Designing a nanobody against a DUF1735 protein

The target is a DUF1735 domain-containing protein from Siphonobacter, possibly just one domain of it. The site is built mostly from loops and neighboring strands.

Target sequence: MKRLFLVLALLSAGIGFYSCTPEPHFDNVPVITFESISKNTKLDGFGNKTDSLVIAVKFQDGDGDLGVSSTLKEDSLLYKTTYNYQVRTFRQVKGAPVEISQTISNSGNFPRLRDDNKIGPIEGTLSRAILIYPGTVPKNDTLSFKIKIMDRARNVSNEISTTQVVVNQ

Starting nanobody: QVQLVEYGGGSVQAGGYLRLSCVASGSISSLLVAGWYRQAPGKERELVASITISGSTNYADSVKGRFTISRDNAKNTVYLQMNSLKPEDTAVYYCAARPLSNPEKDYWGQGTQVTVSS

Predicted starting complex, target first:
């Protein structure tokens, strides 16, 4: 009786395992969802606090053409005039978000998220840090961000908003 | 690249004053942060004073009220006014700065000797 139960359990686990979910179908235009924003504050060598804001974004892309390789010339040519990770920065002023320009751009490039040249769906979490340098924002500034990403075919995702974060405390 | 050169070091009697300057040159924009460190013989290098691009300052407790850091952004120059000098201020003073164009790297000067005799 115990051996028959083990055989049935193995067959059930084996059937479930071999019936793996189908390959996901995603739009070739990337789709993103806000996951989190976290702050890590460190003192620098000048006695100032530097905030690192790690923004996590979930992504889905049907053809997997996300990111830029630093070693591929064709990737460098795609992003001469724009970034694949696009950031708009907002400050809370009297309880309302106001878009601001910063001295150091928060936009930038993320690396290729698929390390082969195959076409096909990818999904995952993209985490990227934004650095708030001393002297660039007022004390106890409250910021939020809007993020878009661009694939190598120049399709632009939906825009997401982060929650608020207090910087330069 | 960025080069920092210190000027104004020398010898002075206790109670005297000196003004150090640090001139930044090369491929630079504004200085995001600049400051002065010092190192006495047999001691670790310590931050003396710093100033951010917005003008916010930090001072070591040992120099508060006696030293003043300032900057001239048009000249990319940082000053350290040192008043009421004491023998324990004797050290090599180093300028350090973080340029806006490369905010992840700090640059250092060669240092200038300050000697305060009793």
């Amino acid at each position: 009786m115990k051996r028959l139960f083990l055989v049935l359990a193995l067959l059930s686990a084996g059937i479930g395992f071999y019936s793996c979910t189908p390959e996901p179908h995603f739009d070739n235009v990337p789709v993103i969802t806000f996951e989190s924003i976290s702050k890590n504050t460190k003192l620098d060598g000048f006695g100032n606090k530097t905030d690192s804001l790690v923004i996590a974004v979930k992504f889905q892309d049907g053809d997997g053409d996300l990111g830029v390789s630093s070693t591929l010339k064709e990737d460098s040519l795609l992003y001469k005039t724009t970034y694949n990770y696009q950031v708009r920065t907002f400050r809370q002023v009297k309880g309302a978000p106001v878009e601001i320009s910063q001295t150091i751009s928060n936009s930038g490039n993320f690396p290729r998220l698929r390390d082969d040249n195959k076409i096909g769906p990818i999904e995952g979490t993209l985490s990227r840090a934004i650095l708030i340098y001393p002297g660039t924002v007022p004390k106890n500034d409250t910021l939020s961000f809007k993020i878009k990403i661009m694939d190598r075919a120049r399709n632009v995702s939906n825009e997401i908003s982060t929650t608020q974060v207090v910087v330069n405390q | 690249q960025v080069q920092l050169v210190e000027y104004g070091g020398g010898s002075v009697q206790a109670g005297g004053y000196l003004r150090l300057s640090c001139v930044a040159s090369g491929s630079i924009s504004s200085l995001l942060v600049a400051g002065w460190y010092r190192q006495a013989p047999g001691k670790e290098r310590e931050l003396v004073a710093s100033i951010t691009i917005s003008g916010s300052t930090n001072y070591a407790d040992s120099v508060k009220g006696r030293f003043t850091i300032s900057r001239d952004n048009a000249k990319n120059t940082v000053y350290l006014q040192m008043n009421s000098l004491k023998p324990e201020d004797t050290a090599v003073y180093y300028c350090a700065a973080r340029p806006l164009s490369n905010p992840e790297k700090d640059y250092w000067g060669q240092g200038t000797q300050v000697t305060v005799s009793s």

Numbering runs sequentially along each chain, without an antibody scheme. Every structure and effect described here is computed rather than measured.

In the starting model, binder V33, Y37, L47, S50, A96, R98 and D106 surround target F46, and R98 forms a salt bridge with target D44. Binder Y37, S50 and N58 hydrogen-bond to the backbone of the target's G45–G47 loop. The CDRs also reach target T103, I104 and Y133–G135.

G35->P/S54->I is predicted to bind far more weakly than the starting design. Binder G35 grazes target F46 and binder S54 rests against target G135, but the variant cannot be docked with confidence. Proline may distort the strand beside F46, although either substitution could be responsible.

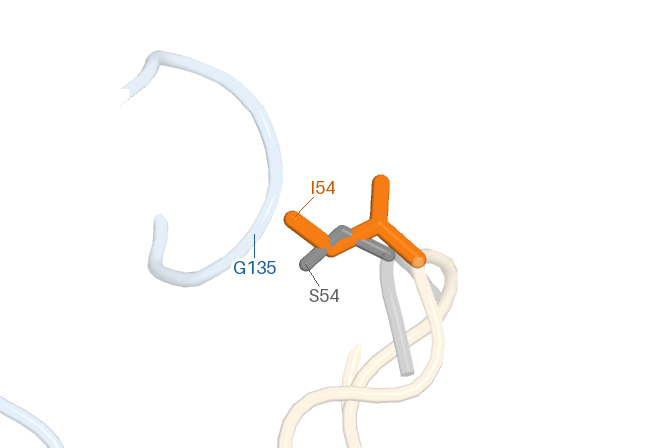
S54->I near target G135, overlaid on the earlier pose, with the old side chain gray, the new one orange and target residues blue. In every panel, a dashed line is a polar contact in that particular model; a bond that most other predictions lack is treated as absent in the text.

For S50->E/A96->L, predicted affinity falls sharply. Both original residues lie against target F46, and binder S50 also hydrogen-bonds to its backbone. No reliable pose emerges, plausibly because larger side chains fill the space the ring needs.

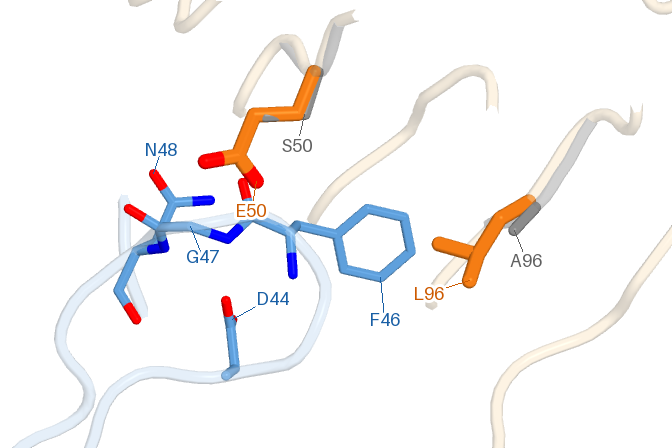
S50->E/A96->L overlaid on the earlier pose, with target D44, F46, G47 and N48.

With S30->G/V33->Y, the modelled complex seems about as tightly bound as before. Binder position 30 makes no lasting contact either way. Tyrosine keeps valine's contact with target F46 and adds N48, Y133 and P134, yet the pair brings no net gain, so the starting design stays.

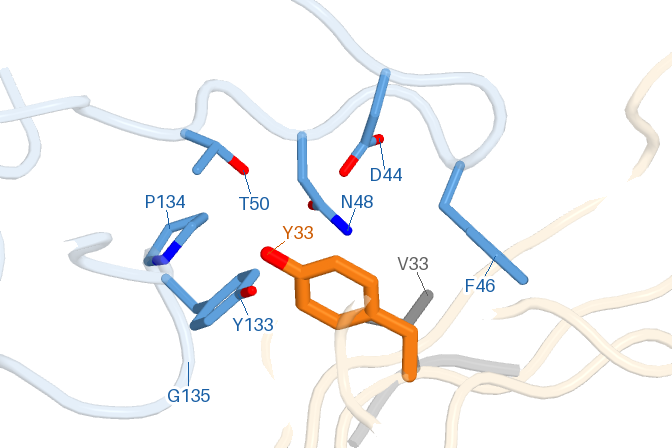
V33->Y with target residues including F46, N48, Y133 and P134.

T52->I is predicted to be roughly equivalent to the best design so far. Isoleucine keeps threonine's contact with target P134 and adds target N48, while binder N58 loses its hydrogen bond to N48. The two changes may cancel, and the substitution is not kept.

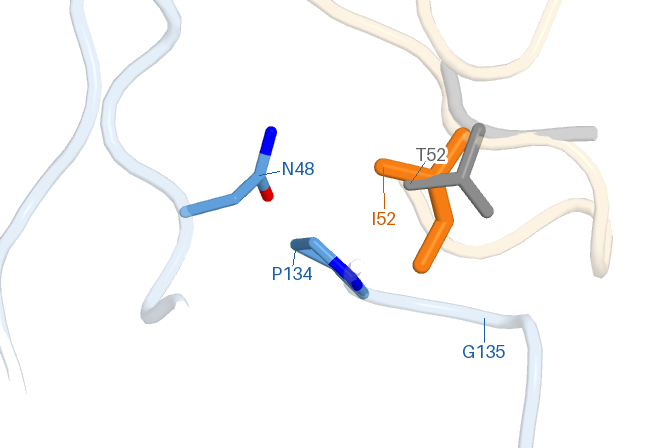
T52->I with target N48, P134 and G135.

T52->I/A96->H brings a steep decline in predicted affinity. The original residues touch target P134 and F46 respectively, and the variant has no dependable pose. Since T52->I alone is tolerated, histidine is the likely cause, perhaps by crowding F46.

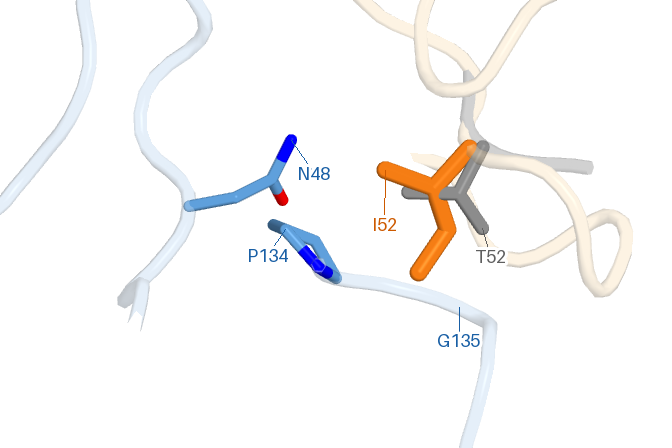
T52->I overlaid on the earlier pose, with target N48, P134 and G135.

With I53->Y, the complex is expected to be much more loosely bound. Binder I53 only brushes target G135, yet tyrosine leaves no trustworthy binding pose. So light a contact does not explain so large a loss.

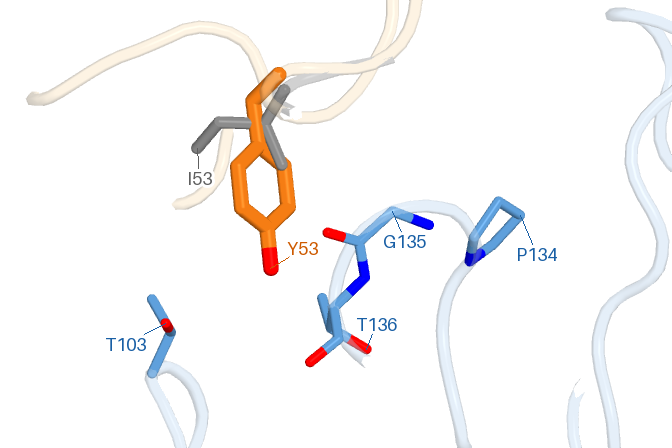
I53->Y overlaid on the earlier pose, with target T103, P134, G135 and T136.

A34->L/S50->H is predicted to be far weaker than the best design so far. Binder A34 skims target F46, while S50 both packs against it and bonds to its backbone. Again no convincing pose forms. Added bulk near the ring is a plausible cause, but the two substitutions cannot be separated.

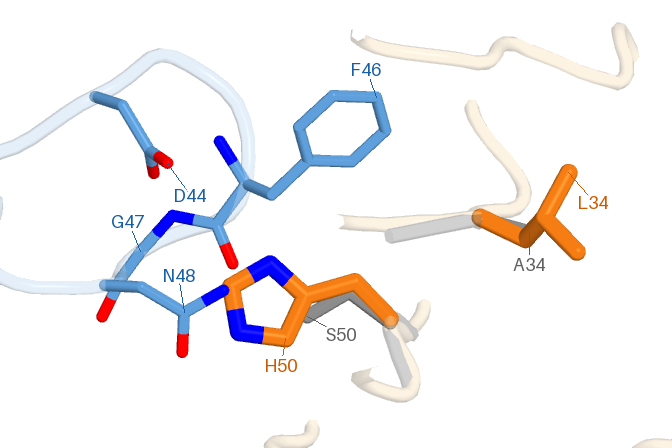
A34->L/S50->H overlaid on the earlier pose, with target D44, F46, G47 and N48.

P99->R improves predicted affinity and is carried forward in the new best design so far. Neither residue at this CDR3 position holds a steady contact with the target. Elsewhere, binder E104 gains packing against target Y133, while binder R98 loses its salt bridge to target D44 and binder D106 leaves target F46. The benefit is presumably indirect: removing proline's backbone constraint may let the loop settle differently.

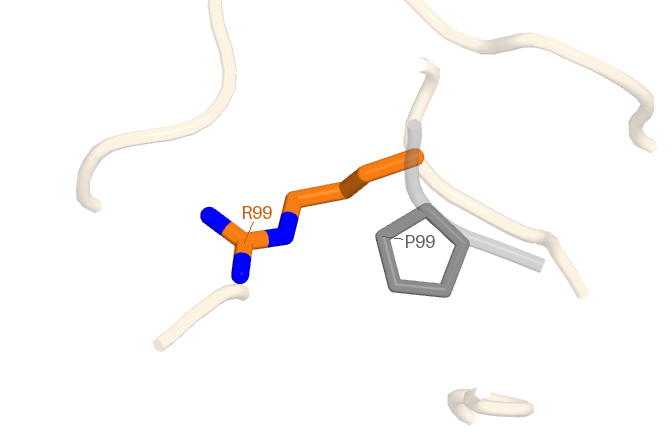
P99->R, with no target residue near enough to draw.

With S30->R/A34->M, the modelled complex seems far more loosely bound. Arginine adds a hydrogen bond to target T103 where serine had no stable contact, and methionine, like alanine, only grazes target F46. Binder R98 regains its salt bridge, but binder E104 loses both packing and a hydrogen bond with target Y133. New polar contacts do not guarantee a better design.

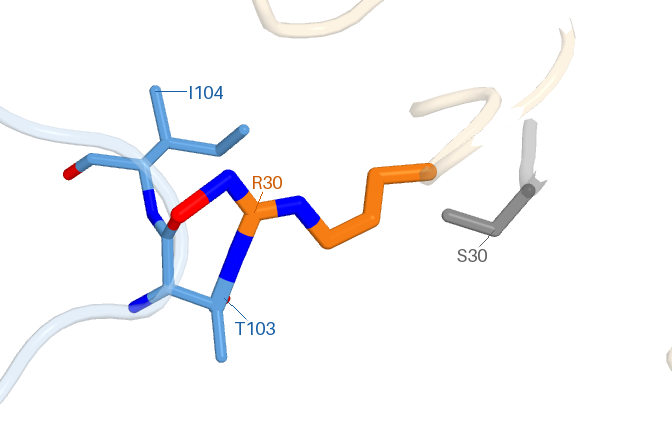
S30->R with target T103 and I104, the old binder overlaid on the new pose.

V33->S is predicted to be weaker than the best design so far. Serine still touches target F46, but offers the ring less nonpolar surface than valine, which may explain the loss. Here too the R98 salt bridge returns as binder E104 stops packing on target Y133.

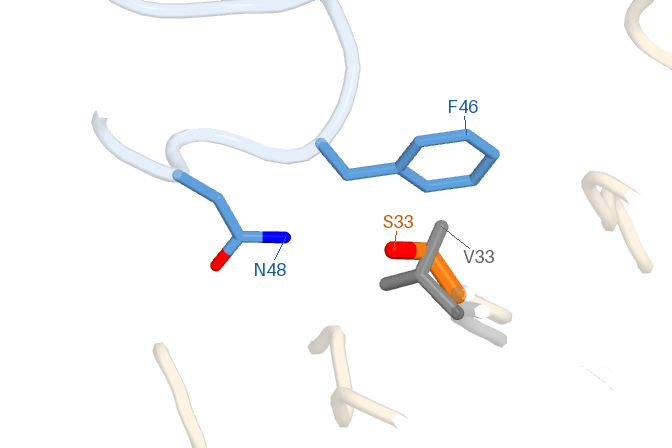
V33->S with target F46 and N48.

A34->M alone causes a large drop in predicted affinity, with no reliable pose. Alanine scarcely reaches target F46, so a larger side chain may act by disturbing the nanobody's own packing. This substitution could account for the loss seen when it is paired with S30->R.

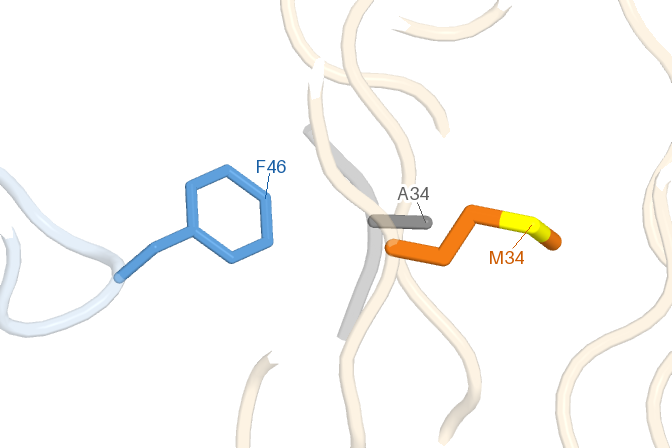
A34->M with target F46.

With S30->R/T52->I, the complex is expected to be more loosely bound. Arginine just reaches target T103, and isoleucine extends the contact at target P134 to N48 and Y133. Binder S54 and R98 gain hydrogen bonds, to the target's P134 backbone and Y133 respectively. However, binder I53 leaves target G135 and binder P103 leaves target I104 and Y133, losses that may outweigh the gains.

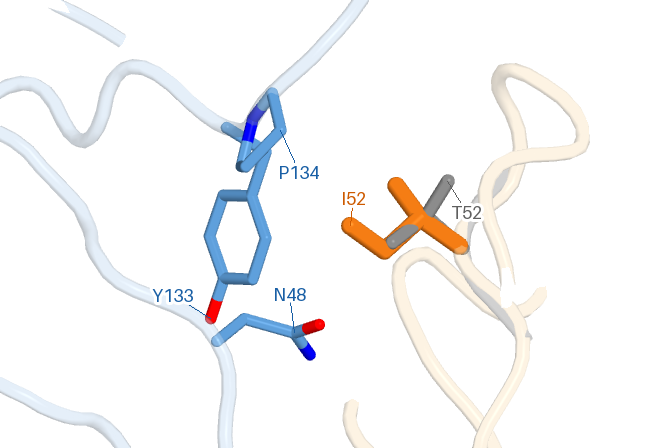
T52->I with target N48, Y133 and P134, the old binder overlaid on the new pose.

L31->F/A34->M is predicted to be weaker than the best design so far. Binder position 31 has no persistent contact before or after, and position 34 stays at the fringe of target F46. Once more, the R98 salt bridge returns and binder E104 loses its packing on target Y133. The contacts do not show why the loss is milder than with A34->M alone.

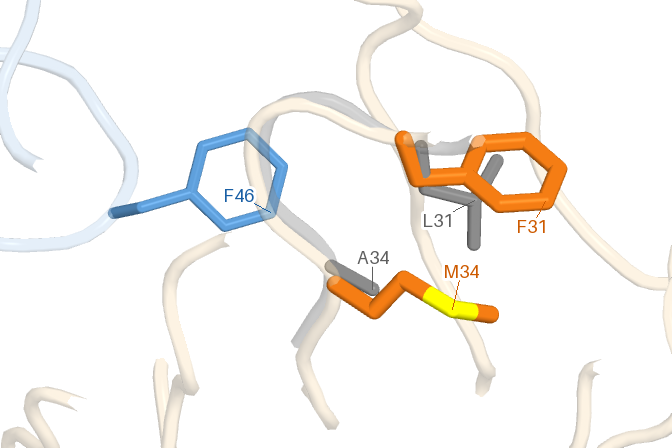
L31->F/A34->M with target F46.

For A34->M/T52->I, predicted affinity declines. Methionine remains in marginal contact with target F46, while isoleucine adds target N48 and Y133 to P134. Binder L32, V33 and S54 gain contacts, but binder I53, L100 and P103 lose theirs with target G135, T103 and I104 respectively. Every variant carrying A34->M has fared worse, which makes it the likelier culprit.

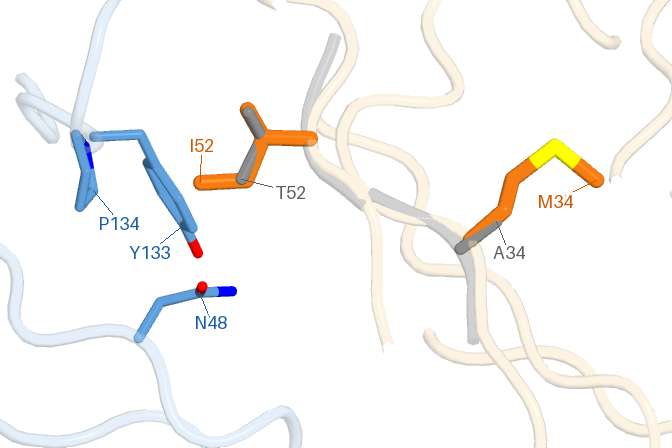
A34->M/T52->I with target N48, Y133 and P134, the old binder overlaid on the new pose.

With S54->N/L100->S, the modelled complex seems more tightly bound, and both substitutions are carried forward. Asparagine lightly touches target P134–T136, where serine packed on G135. At binder position 100, packing on target T103 and I104 gives way to glancing contact with I104, S105 and S107.

The pose also shifts. Binder L32 gains target I104, binder V33 gains target Y133 and the R98 salt bridge returns, while binder I53 and P103 lose packing. The gain may come from this reseating, and neither substitution can be credited alone.

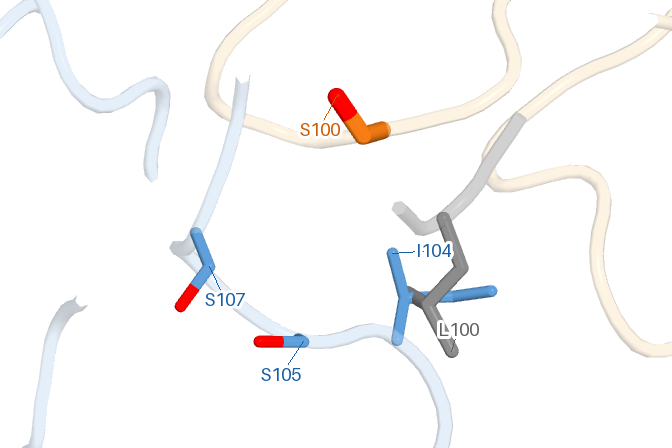
L100->S with target I104, S105 and S107, the old binder overlaid on the new pose.

S29->T/T52->I is predicted to be stronger than the best design so far, and both substitutions are kept. Binder position 29 stays peripheral, brushing target I104 but no longer T103. In the shifted pose, binder T52 only skims target N48 and Y133, whereas isoleucine packs against both and against P134. Binder N58 loses packing on target G47. Isoleucine may fill a gap left by the shift, though S29->T could also contribute.

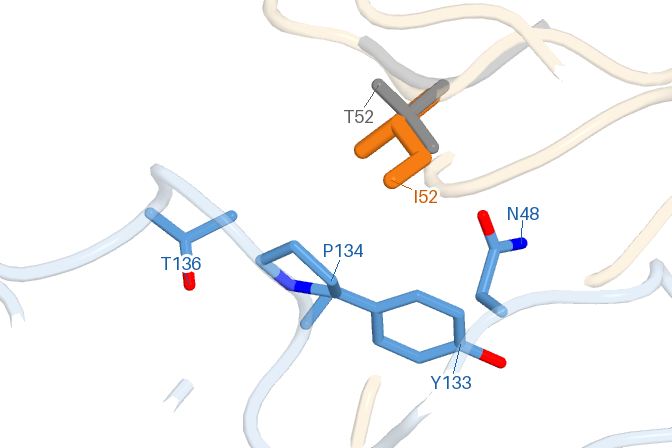
T52->I with target N48, Y133, P134 and T136.

T29->F/S50->P gives a large decline in predicted affinity, and no pose can be assigned with confidence. Binder T29 has only slight contact with target I104, whereas binder S50 packs on target F46 and bonds to its backbone. Proline lacks the hydroxyl and may distort the strand, but the bulky phenylalanine cannot be ruled out.

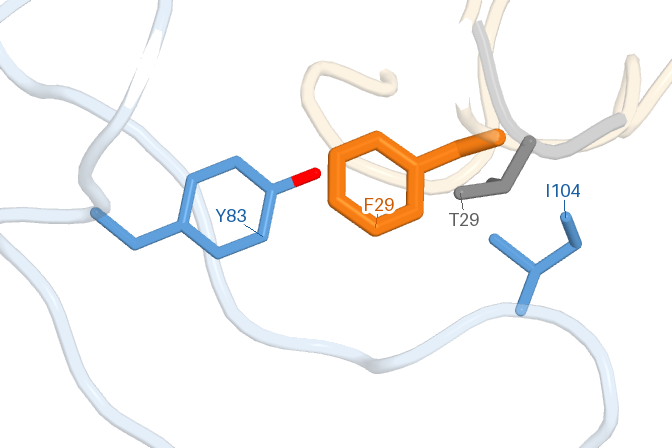
T29->F overlaid on the earlier pose, with target Y83 and I104.

The best design overall carries S29->T/T52->I/S54->N/P99->R/L100->S. It is predicted to bind far better than the start, with moderate confidence in its modelled interface.

Final nanobody: QVQLVEYGGGSVQAGGYLRLSCVASGSITSLLVAGWYRQAPGKERELVASIIINGSTNYADSVKGRFTISRDNAKNTVYLQMNSLKPEDTAVYYCAARRSSNPEKDYWGQGTQVTVSS

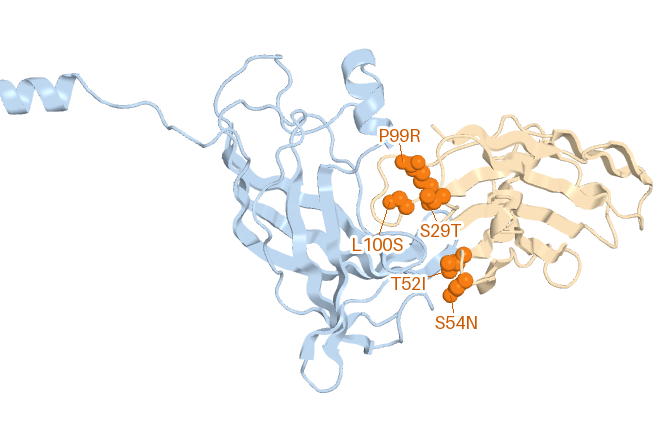
The whole final complex, with the target pale blue, the binder pale orange and side chains that differ from the start as orange spheres.

The predictions favor a binder that cradles target F46 with V33, L47, S50, A96 and R98, while Y37, S50 and N58 hydrogen-bond to that loop's backbone. They favor alanine at binder positions 34 and 96, serine at 50 and nonpolar surface at 33. Every variant that enlarges 34, 50 or 96 fares worse, though only 34 is tested alone. Serine at 33 and tyrosine at 53 are also best avoided.

Around target I104, Y133 and P134, the final model favors aliphatic packing from binder L32, V33, I52 and I53, with the value of I52 apparently depending on its context. Binder N54 supplies polar bonds to the target's P134 and G135 backbone.

In CDR3, the predictions favor arginine over proline at 99, and serine at 100 when paired with N54. Binder R98 links target D44, F46, L131 and Y133, although its salt bridge alone does not track the outcomes. Binder P103 packs on target L131, and polar S101, N102 and E104 make hydrogen bonds to the target, including N106, R128 and Y79. Overall, the predictions favor leaving room for target F46 and refining the loops around it.